Client: My target is Cas2, a bacterial CRISPR-associated endoribonuclease, and my binder is a nanobody.

Target: MMFVLVAYDISDTSRRNRVAKILSSCGERVNFSVFECEFKKAEIFRKLKRELKGAIRPKEDHVRYYPICRKCRNKISVQGYGGTTGHETVRFA

Starting binder: EVQLQESGGGLVQAGGSLRLSCAASGSISSNSIVGWYRQAPGKQREVVAVITTRGRLEYVDSVKGRFTISRDNAKNTVYLQMNSLKPEDTAVYYCNVILLDRGIRYEWGKGTLVTVSS

Predicted structure:
């Protein structure tokens, strides 16, 4: 199990939302620009990186990947912004 | 190890202003993500404002145009200027730093209470 913090800095709203949607499939949101992701295999992580590369404009957008230890993971749930879930659940951490 | 302490909270009337400060006990490198979060009674903690490693500012929609996040790396301090305060801004405000150096670390302050009366 690999844990990877993904931090992105994307000024365009459409591309930023697309990146967040992709990351939501493999991780939990920490804030506007950070997800914590889990991967069972390195190949799954490599596939994610290729997908994100296709969703950004490299000269304008930045995505960085930080391997993290299990105990280093975020422990405080944070309510995601823009979610459709009502008051009963946190959409992103 | 970095410890965070918020200050500047208090009681203010609607329409008023407050400036929150978050002092760090050690150096906060430029390779960090800093933010302010808040938790109102009975609610989950929500992100308010973030400064990315590249200096981009992000705000929750309900505070855009009213709140300004900033940092002073020389003083190891993060600020939140809160203008045009509303009763719905009442919450405990927490600062957070995500240190992206080796061995990623999340550091949280203890919180400072902001009460906005109508």
């Amino acid at each position: 199990m690999m844990f990877v913090l993904v931090a992105y800095d994307i000024s365009d709203t459409s591309r930023r939302n697309r990146v967040a949607k992709i990351l939501s499939s493999c991780g939990e949101r920490v804030n506007f620009s950070v997800f914590e992701c889990e991967f069972k295999k390195a190949e799954i992580f490599r596939k994610l990186k290729r997908e994100l590369k296709g969703a950004i404009r490299p000269k304008e957008d930045h995505v960085r990947y930080y391997p993290i230890c299990r105990k280093c993971r975020n422990k405080i749930s944070v309510q995601g912004y823009g979610g459709t879930t009502g008051h009963e659940t946190v959409r992103f951490a | 190890e970095v410890q965070l302490q918020e200050s500047g909270g208090g009681l203010v009337q609607a329409g008023g202003s407050l400036r929150l400060s978050c002092a760090a006990s050690g150096s906060i490198s430029s390779n960090s993500i800093v933010g302010w979060y808040r938790q109102a009674p009975g609610k989950q903690r929500e992100v308010v404002a973030v400064i990315t490693t590249r200096g981009r500012l992000e705000y929750v929609d309900s505070v855009k145009g009213r709140f300004t996040i900033s940092r002073d790396n020389a003083k190891n301090t993060v600020y939140l200027q809160m203008n045009s305060l509303k009763p719905e801004d009442t919450a405990v405000y927490y600062c957070n730093v995500i240190l992206l150096d080796r061995g990623i670390r999340y550091e949280w302050g203890k919180g400072t209470l902001v009460t906005v009366s109508s």

Where do they meet?

Consultant: On target strands and loops bearing both greasy side chains, such as L5, F32 and Y66, and polar ones, such as D9, N31 and E36. The binder uses CDR2, CDR3 and its framework. Numbering is sequential along each chain, not by an antibody scheme. All structures and outcomes here are computed, not measured. Each mutant is compared with the template, the best binder so far.

Client: Binder E58 rests on target F32, while binder Y106 hydrogen-bonds to target E36 amid L5, V30, R73 and N74. How does E58->V/Y106->N look for binding?

Consultant: Poor; predicted binding deteriorates, and no reliable pose emerges. Asparagine probably cannot fill the tyrosine's space, though either substitution could be responsible.

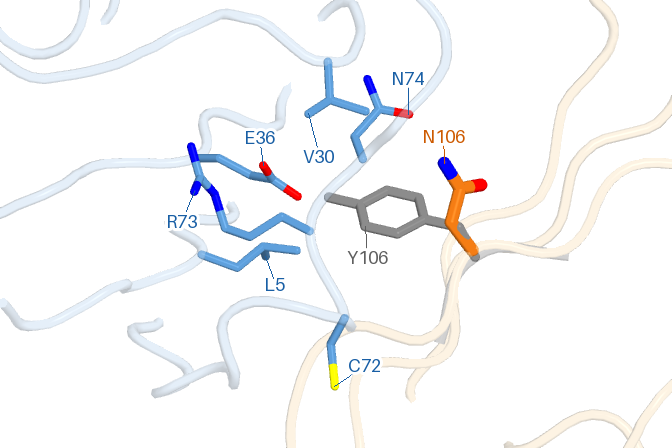
Y106->N overlaid on the earlier pose near target V30 and E36, with the old side chain gray, the new orange and target residues blue. Each close-up shows one of several predicted models, with close polar atoms joined by dashes; the text follows the consensus of the predictions, so the two can differ.

Client: In CDR2, R54 touches target D9 and hydrogen-bonds to H62. Does R54->N weaken or strengthen the association?

Consultant: Neither, by prediction. Asparagine gives up target H62 but hydrogen-bonds to D9, perhaps an even trade.

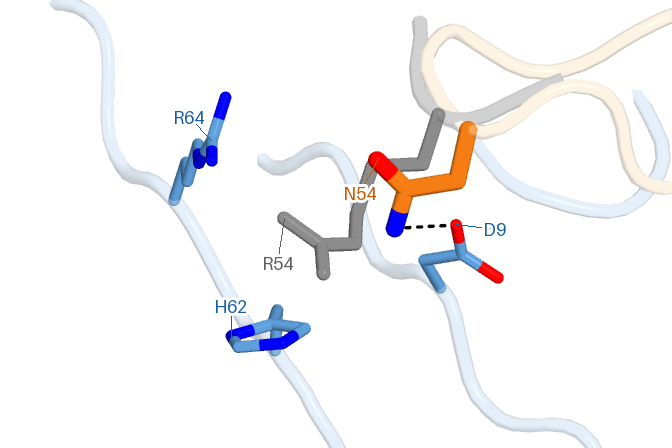
R54->N beside target D9 and H62.

Client: Binder V50 lies against target N31 and F32; binder L99 has no steady contact. Which way does V50->Q/L99->F shift affinity?

Consultant: Upward; predicted affinity rises, making this the template. Q50 keeps the packing and hydrogen-bonds to target N31, S33 and the F32 backbone, which valine's side chain cannot do. That likely explains the gain, since F99 stays out of contact, but neither substitution is isolated.

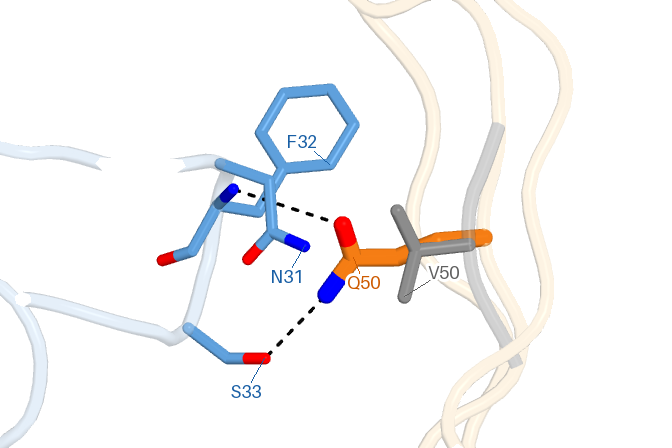
V50->Q beside target N31, F32 and S33.

Client: Binder Q50 holds those bonds, E58 touches target F32, and binder R102 has no stable partner. Might Q50->V/E58->D/R102->G bind more poorly?

Consultant: Yes, poorer binding is expected. D58 still meets target F32 and G102 makes no steady contact, so the hydrogen bonds lost with Q50 are the likeliest cause.

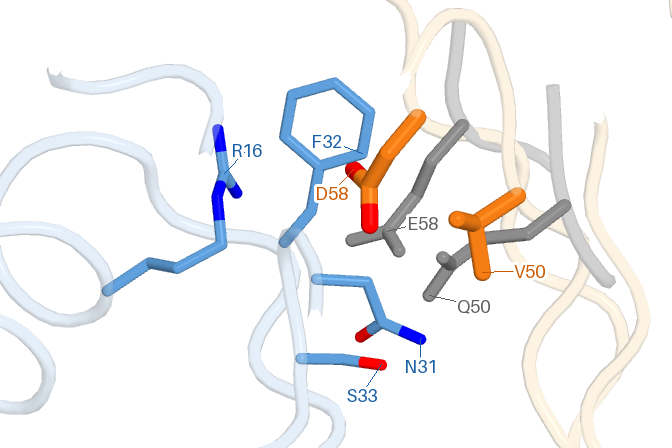
Q50->V/E58->D near target R16, N31, F32 and S33.

Client: Binder R54 contacts target D9, E60 and H62, binder R56 salt-bridges to D9, and binder Y59 grazes target F32. How does R54->L/R56->P/Y59->F look?

Consultant: Very poor; predicted binding falls sharply, with no dependable pose. Removing both positive charges beside the target's acidic D9 may be costly, and proline could distort CDR2.

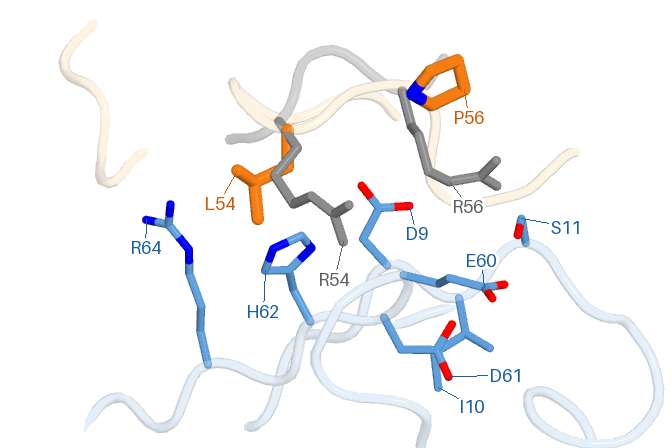
R54->L/R56->P near target D9, E60 and H62.

Client: T53, in CDR2, has no lasting target contact. Does T53->P weaken or strengthen binding?

Consultant: It is predicted to do neither. Proline makes no steady contact either, and the loop seems to tolerate its rigidity. The template stays.

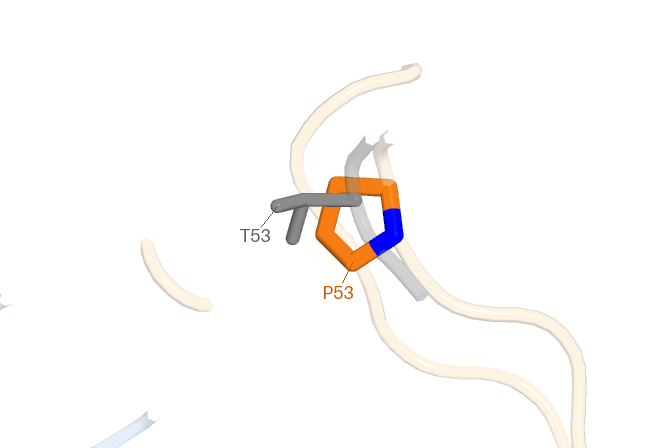
T53->P, with no target residue close enough to draw.

Client: In CDR3, I104 sits against target Y66 and I68. Predict the direction for I104->V.

Consultant: Upward; affinity likely rises, and this becomes the template. Valine keeps both contacts and adds target L5. Being one carbon smaller, it may settle more snugly into this hydrophobic patch.

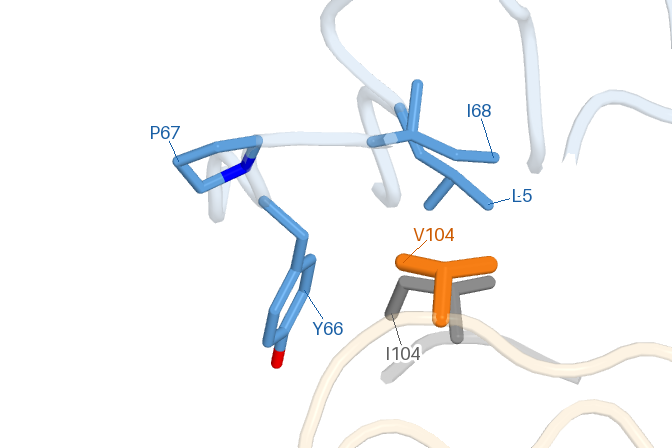
I104->V among target L5, Y66 and I68.

Client: Nearby, binder L100 touches target L5 and Y66. Might L100->F bind more poorly?

Consultant: Yes, weaker binding is expected, although the ring keeps both contacts and reaches target A7. Its bulk may crowd the patch; more contact need not mean a better fit.

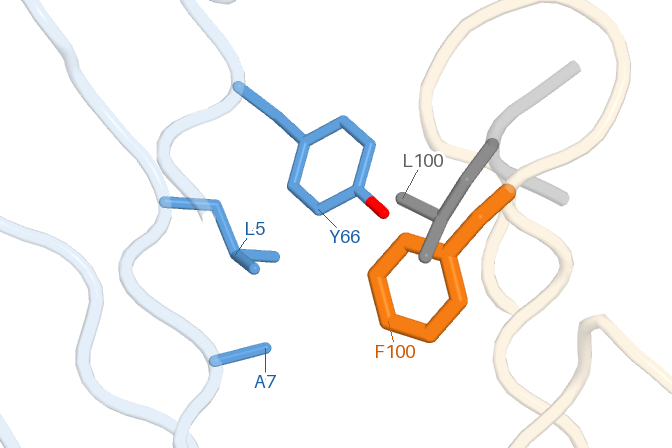
L100->F beside target L5, A7 and Y66.

Client: Binder S29, in CDR1, and T53 lack steady contacts, while E58 leans on target F32. How does S29->P/T53->P/E58->D look?

Consultant: Promising; predicted binding improves, giving a new template. P29 stays clear of the target, P53 brushes target D9, and D58 keeps F32. Binder R54 gains a backbone hydrogen bond to D9, and binder I98 regains an earlier contact with target V34. The prolines may steady the loops, but T53->P alone was neutral, so credit stays with the combination.

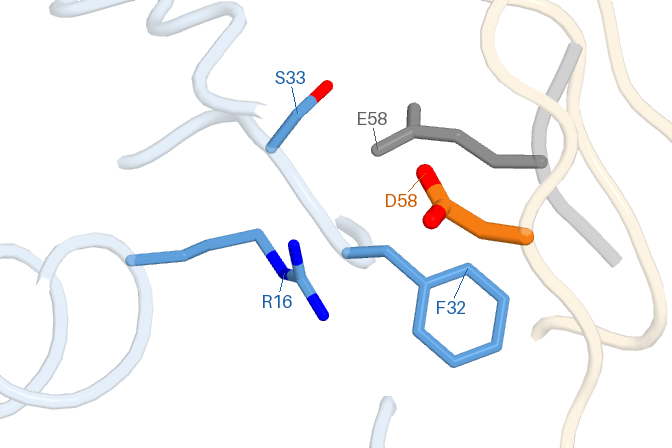
E58->D near target R16, F32 and S33.

Client: Binder Y59 skims target F32, binder I98 meets target V34, and binder L100 covers target L5 and Y66. Does Y59->K/I98->V/L100->N weaken or strengthen the association?

Consultant: It weakens it greatly in the prediction, leaving no trustworthy pose. A smaller side chain at 98 and a polar one at 100 plausibly undo the hydrophobic packing.

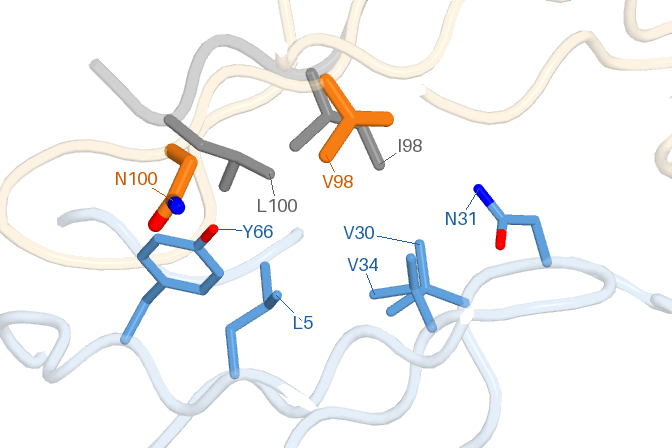
I98->V/L100->N overlaid on the earlier pose near target L5, V34 and Y66.

Client: Binder D58 touches target F32; binder Y106 bonds to target E36 and lies against V30, R73 and N74. Which way does D58->V/Y106->N move affinity?

Consultant: Steeply downward, by prediction, with no credible pose. This pair of residues also fared badly on the starting binder, and their effects remain inseparable.

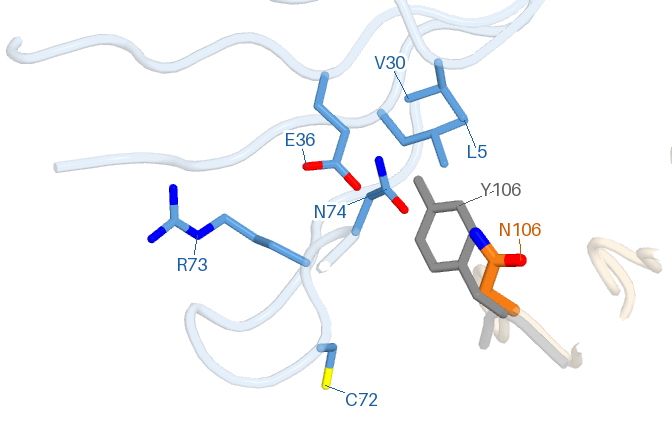
Y106->N overlaid on the earlier pose near target V30, E36 and N74.

Client: Binder R54 engages target D9, E60 and H62, and binder V104 touches target L5, Y66 and I68. Might R54->N/V104->M bind more poorly?

Consultant: Yes, much poorer binding is expected, and the pose shifts. N54 keeps only target D9, while M104 trades target I68 for V34. Binder I98 loses V34 and binder L100 loses L5. Since R54->N was neutral earlier, the long methionine is the stronger suspect.

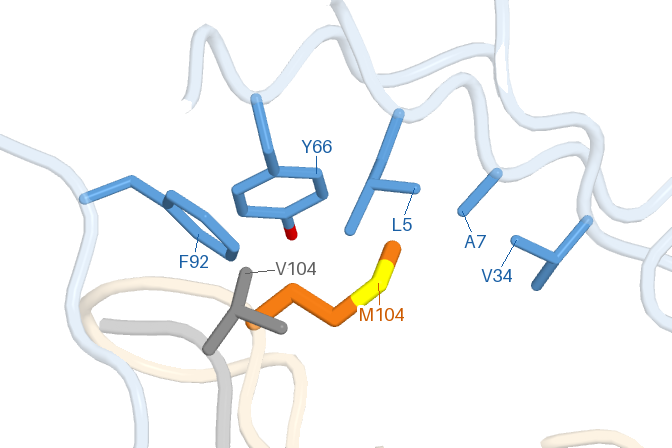
V104->M near target L5, V34 and Y66, with the old binder overlaid on the new pose.

Client: Binder L100 rests on target L5 and Y66, and binder Y106 bonds to target E36. How does L100->I/Y106->R look?

Consultant: Very poor; modelled binding drops heavily and no convincing pose remains. Arginine could in principle pair with target E36, but may be repelled by target R73. Isoleucine's different branching might also fit badly.

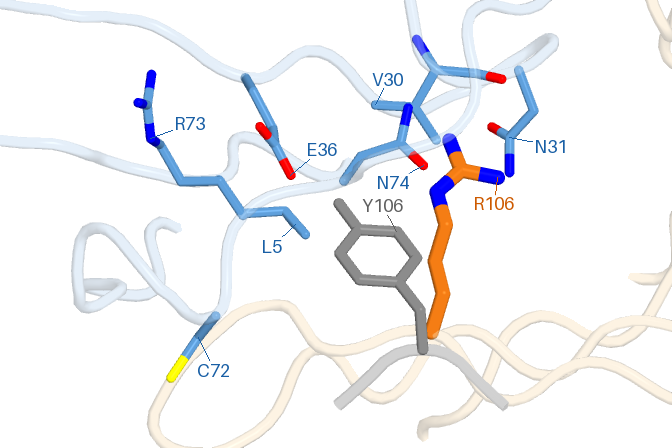
Y106->R overlaid on the earlier pose near target E36 and R73.

Client: Binder V104 nestles among target L5, Y66 and I68. Does V104->I weaken or strengthen binding?

Consultant: It weakens predicted binding greatly. Isoleucine touches the same residues, but binder I98 loses target V34 and binder L100 loses target L5. The extra carbon may prop CDR3 away from the surface, consistent with valine's earlier advantage.

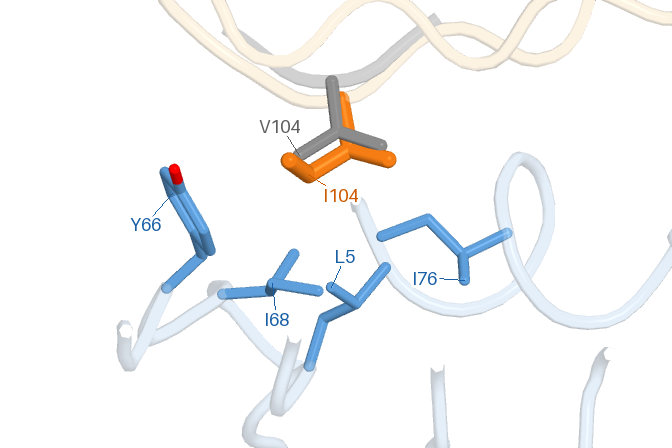
V104->I near target L5, Y66 and I68, with the old binder overlaid on the new pose.

Client: Binder T52 hydrogen-bonds to target D9, and binder I98 touches target V34. Predict the direction for T52->Y/I98->L.

Consultant: Downward; affinity likely drops a long way. Y52 lies against target D9 and S33 without that bond, and binder R54 loses its backbone bond to D9. L98 adds target L5 while binder L100 loses it. Either disturbance could matter.

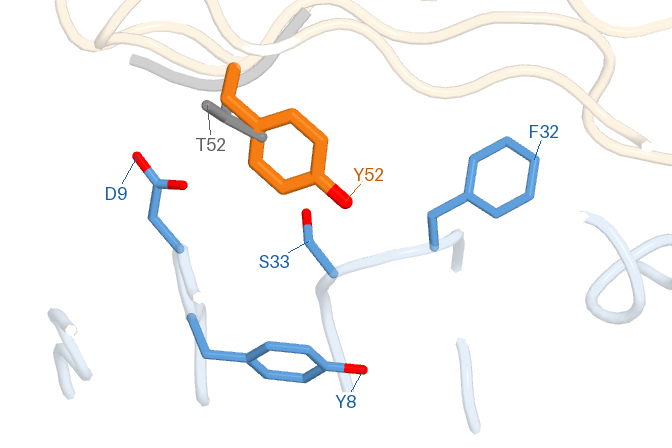
T52->Y beside target D9 and S33.

Client: Binder D58 meets target F32, binder V104 the patch around target Y66, and binder Y106 bonds to target E36. Might D58->N/V104->T/Y106->F bind more poorly?

Consultant: Yes, far poorer binding is expected, without a reliable pose. Shapes barely change, so chemistry probably matters: 58 loses its charge, 104 brings a hydroxyl to a greasy surface, and 106 loses its hydrogen-bonding hydroxyl.

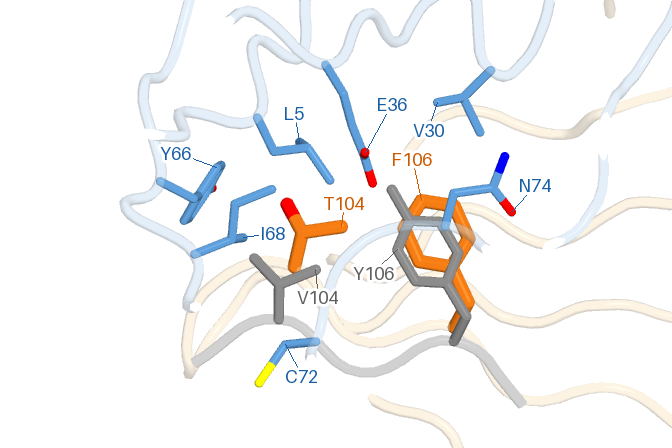
V104->T/Y106->F overlaid on the earlier pose near target E36, Y66 and I68.

Client: With binder V104 against target L5, Y66 and I68, how does V104->H look?

Consultant: Very poor; predicted binding deteriorates badly, and no pose is dependable. Histidine is probably too large and polar for this spot.

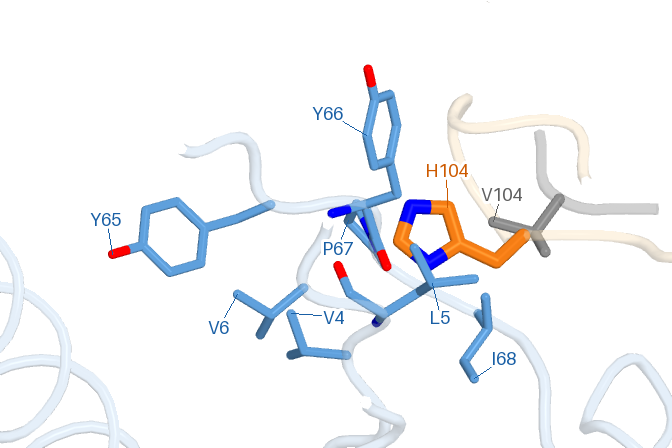
V104->H overlaid on the earlier pose near target L5, Y66 and I68.

Client: Binder Q50 bonds to target N31, F32 and S33, binder R56 pairs with target D9, and binder I98 touches target V34. Does Q50->V/R56->K/I98->L weaken or strengthen the association?

Consultant: It is predicted to weaken it severely, leaving the pose uncertain. Valine cannot make glutamine's side-chain bonds, and lysine keeps the charge but not arginine's geometry. The blame cannot be divided.

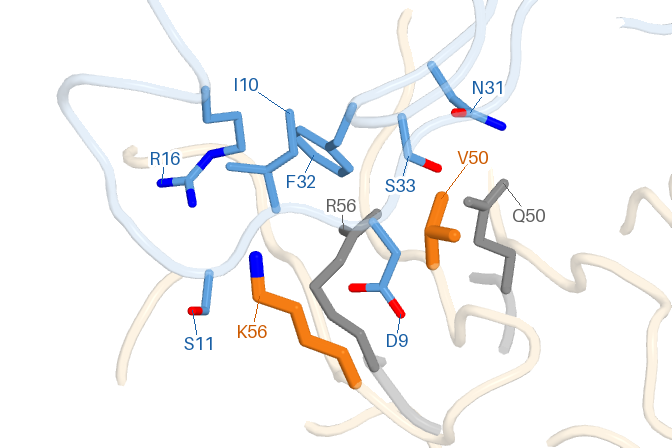
Q50->V/R56->K near target D9, N31 and S33.

Client: Binder P53 just brushes target D9, and binder D58 touches target F32. Which way does P53->G/D58->I shift affinity?

Consultant: Far downward, by prediction, with no believable pose. Glycine may loosen CDR2, and isoleucine removes a negative charge near target R16, though the contacts establish neither explanation.

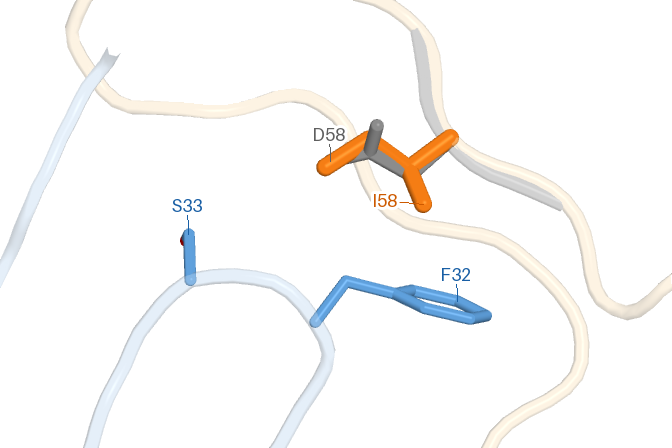
D58->I overlaid on the earlier pose near target F32 and S33.

Client: Which design is best overall?

Consultant: The one carrying S29->P/V50->Q/T53->P/E58->D/L99->F/I104->V. It is predicted to bind far better than the starting nanobody, with a confidently modelled interface.

Final binder: EVQLQESGGGLVQAGGSLRLSCAASGSIPSNSIVGWYRQAPGKQREVVAQITPRGRLDYVDSVKGRFTISRDNAKNTVYLQMNSLKPEDTAVYYCNVIFLDRGVRYEWGKGTLVTVSS

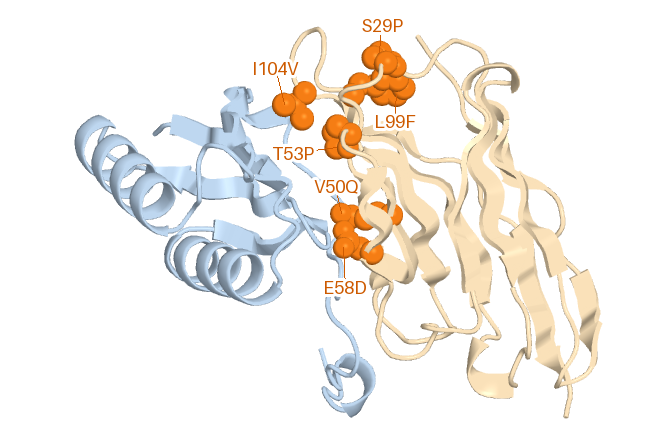
The final complex, target pale blue and binder pale orange, with side chains that differ from the start as orange spheres.

Client: So what does this target want?

Consultant: The predictions favor polar partners in CDR2: Q50 for target N31, S33 and the F32 backbone, and T52, R54 and R56 around target D9, though asparagine at 54 was tolerated on the starting binder. They also favor an acidic residue at binder position 58, but only on evidence from combined substitutions.

In CDR3 they favor compact hydrophobic side chains: I98 on target V34, L100 on target L5 and Y66, and V104 on those two and I68. Binder Y106 offers a ring for packing and a hydroxyl for target E36; every mutant replacing it fared worse, always alongside other substitutions. Framework Y37, R45, V47 and W108 add contacts around target N31, F32 and I76 to Q79, but go untested.

The predictions argue against stripping the hydrogen bonds around target D9, N31 and E36, against putting polar groups into the hydrophobic patch, and most clearly against extra bulk at binder positions 100 and 104.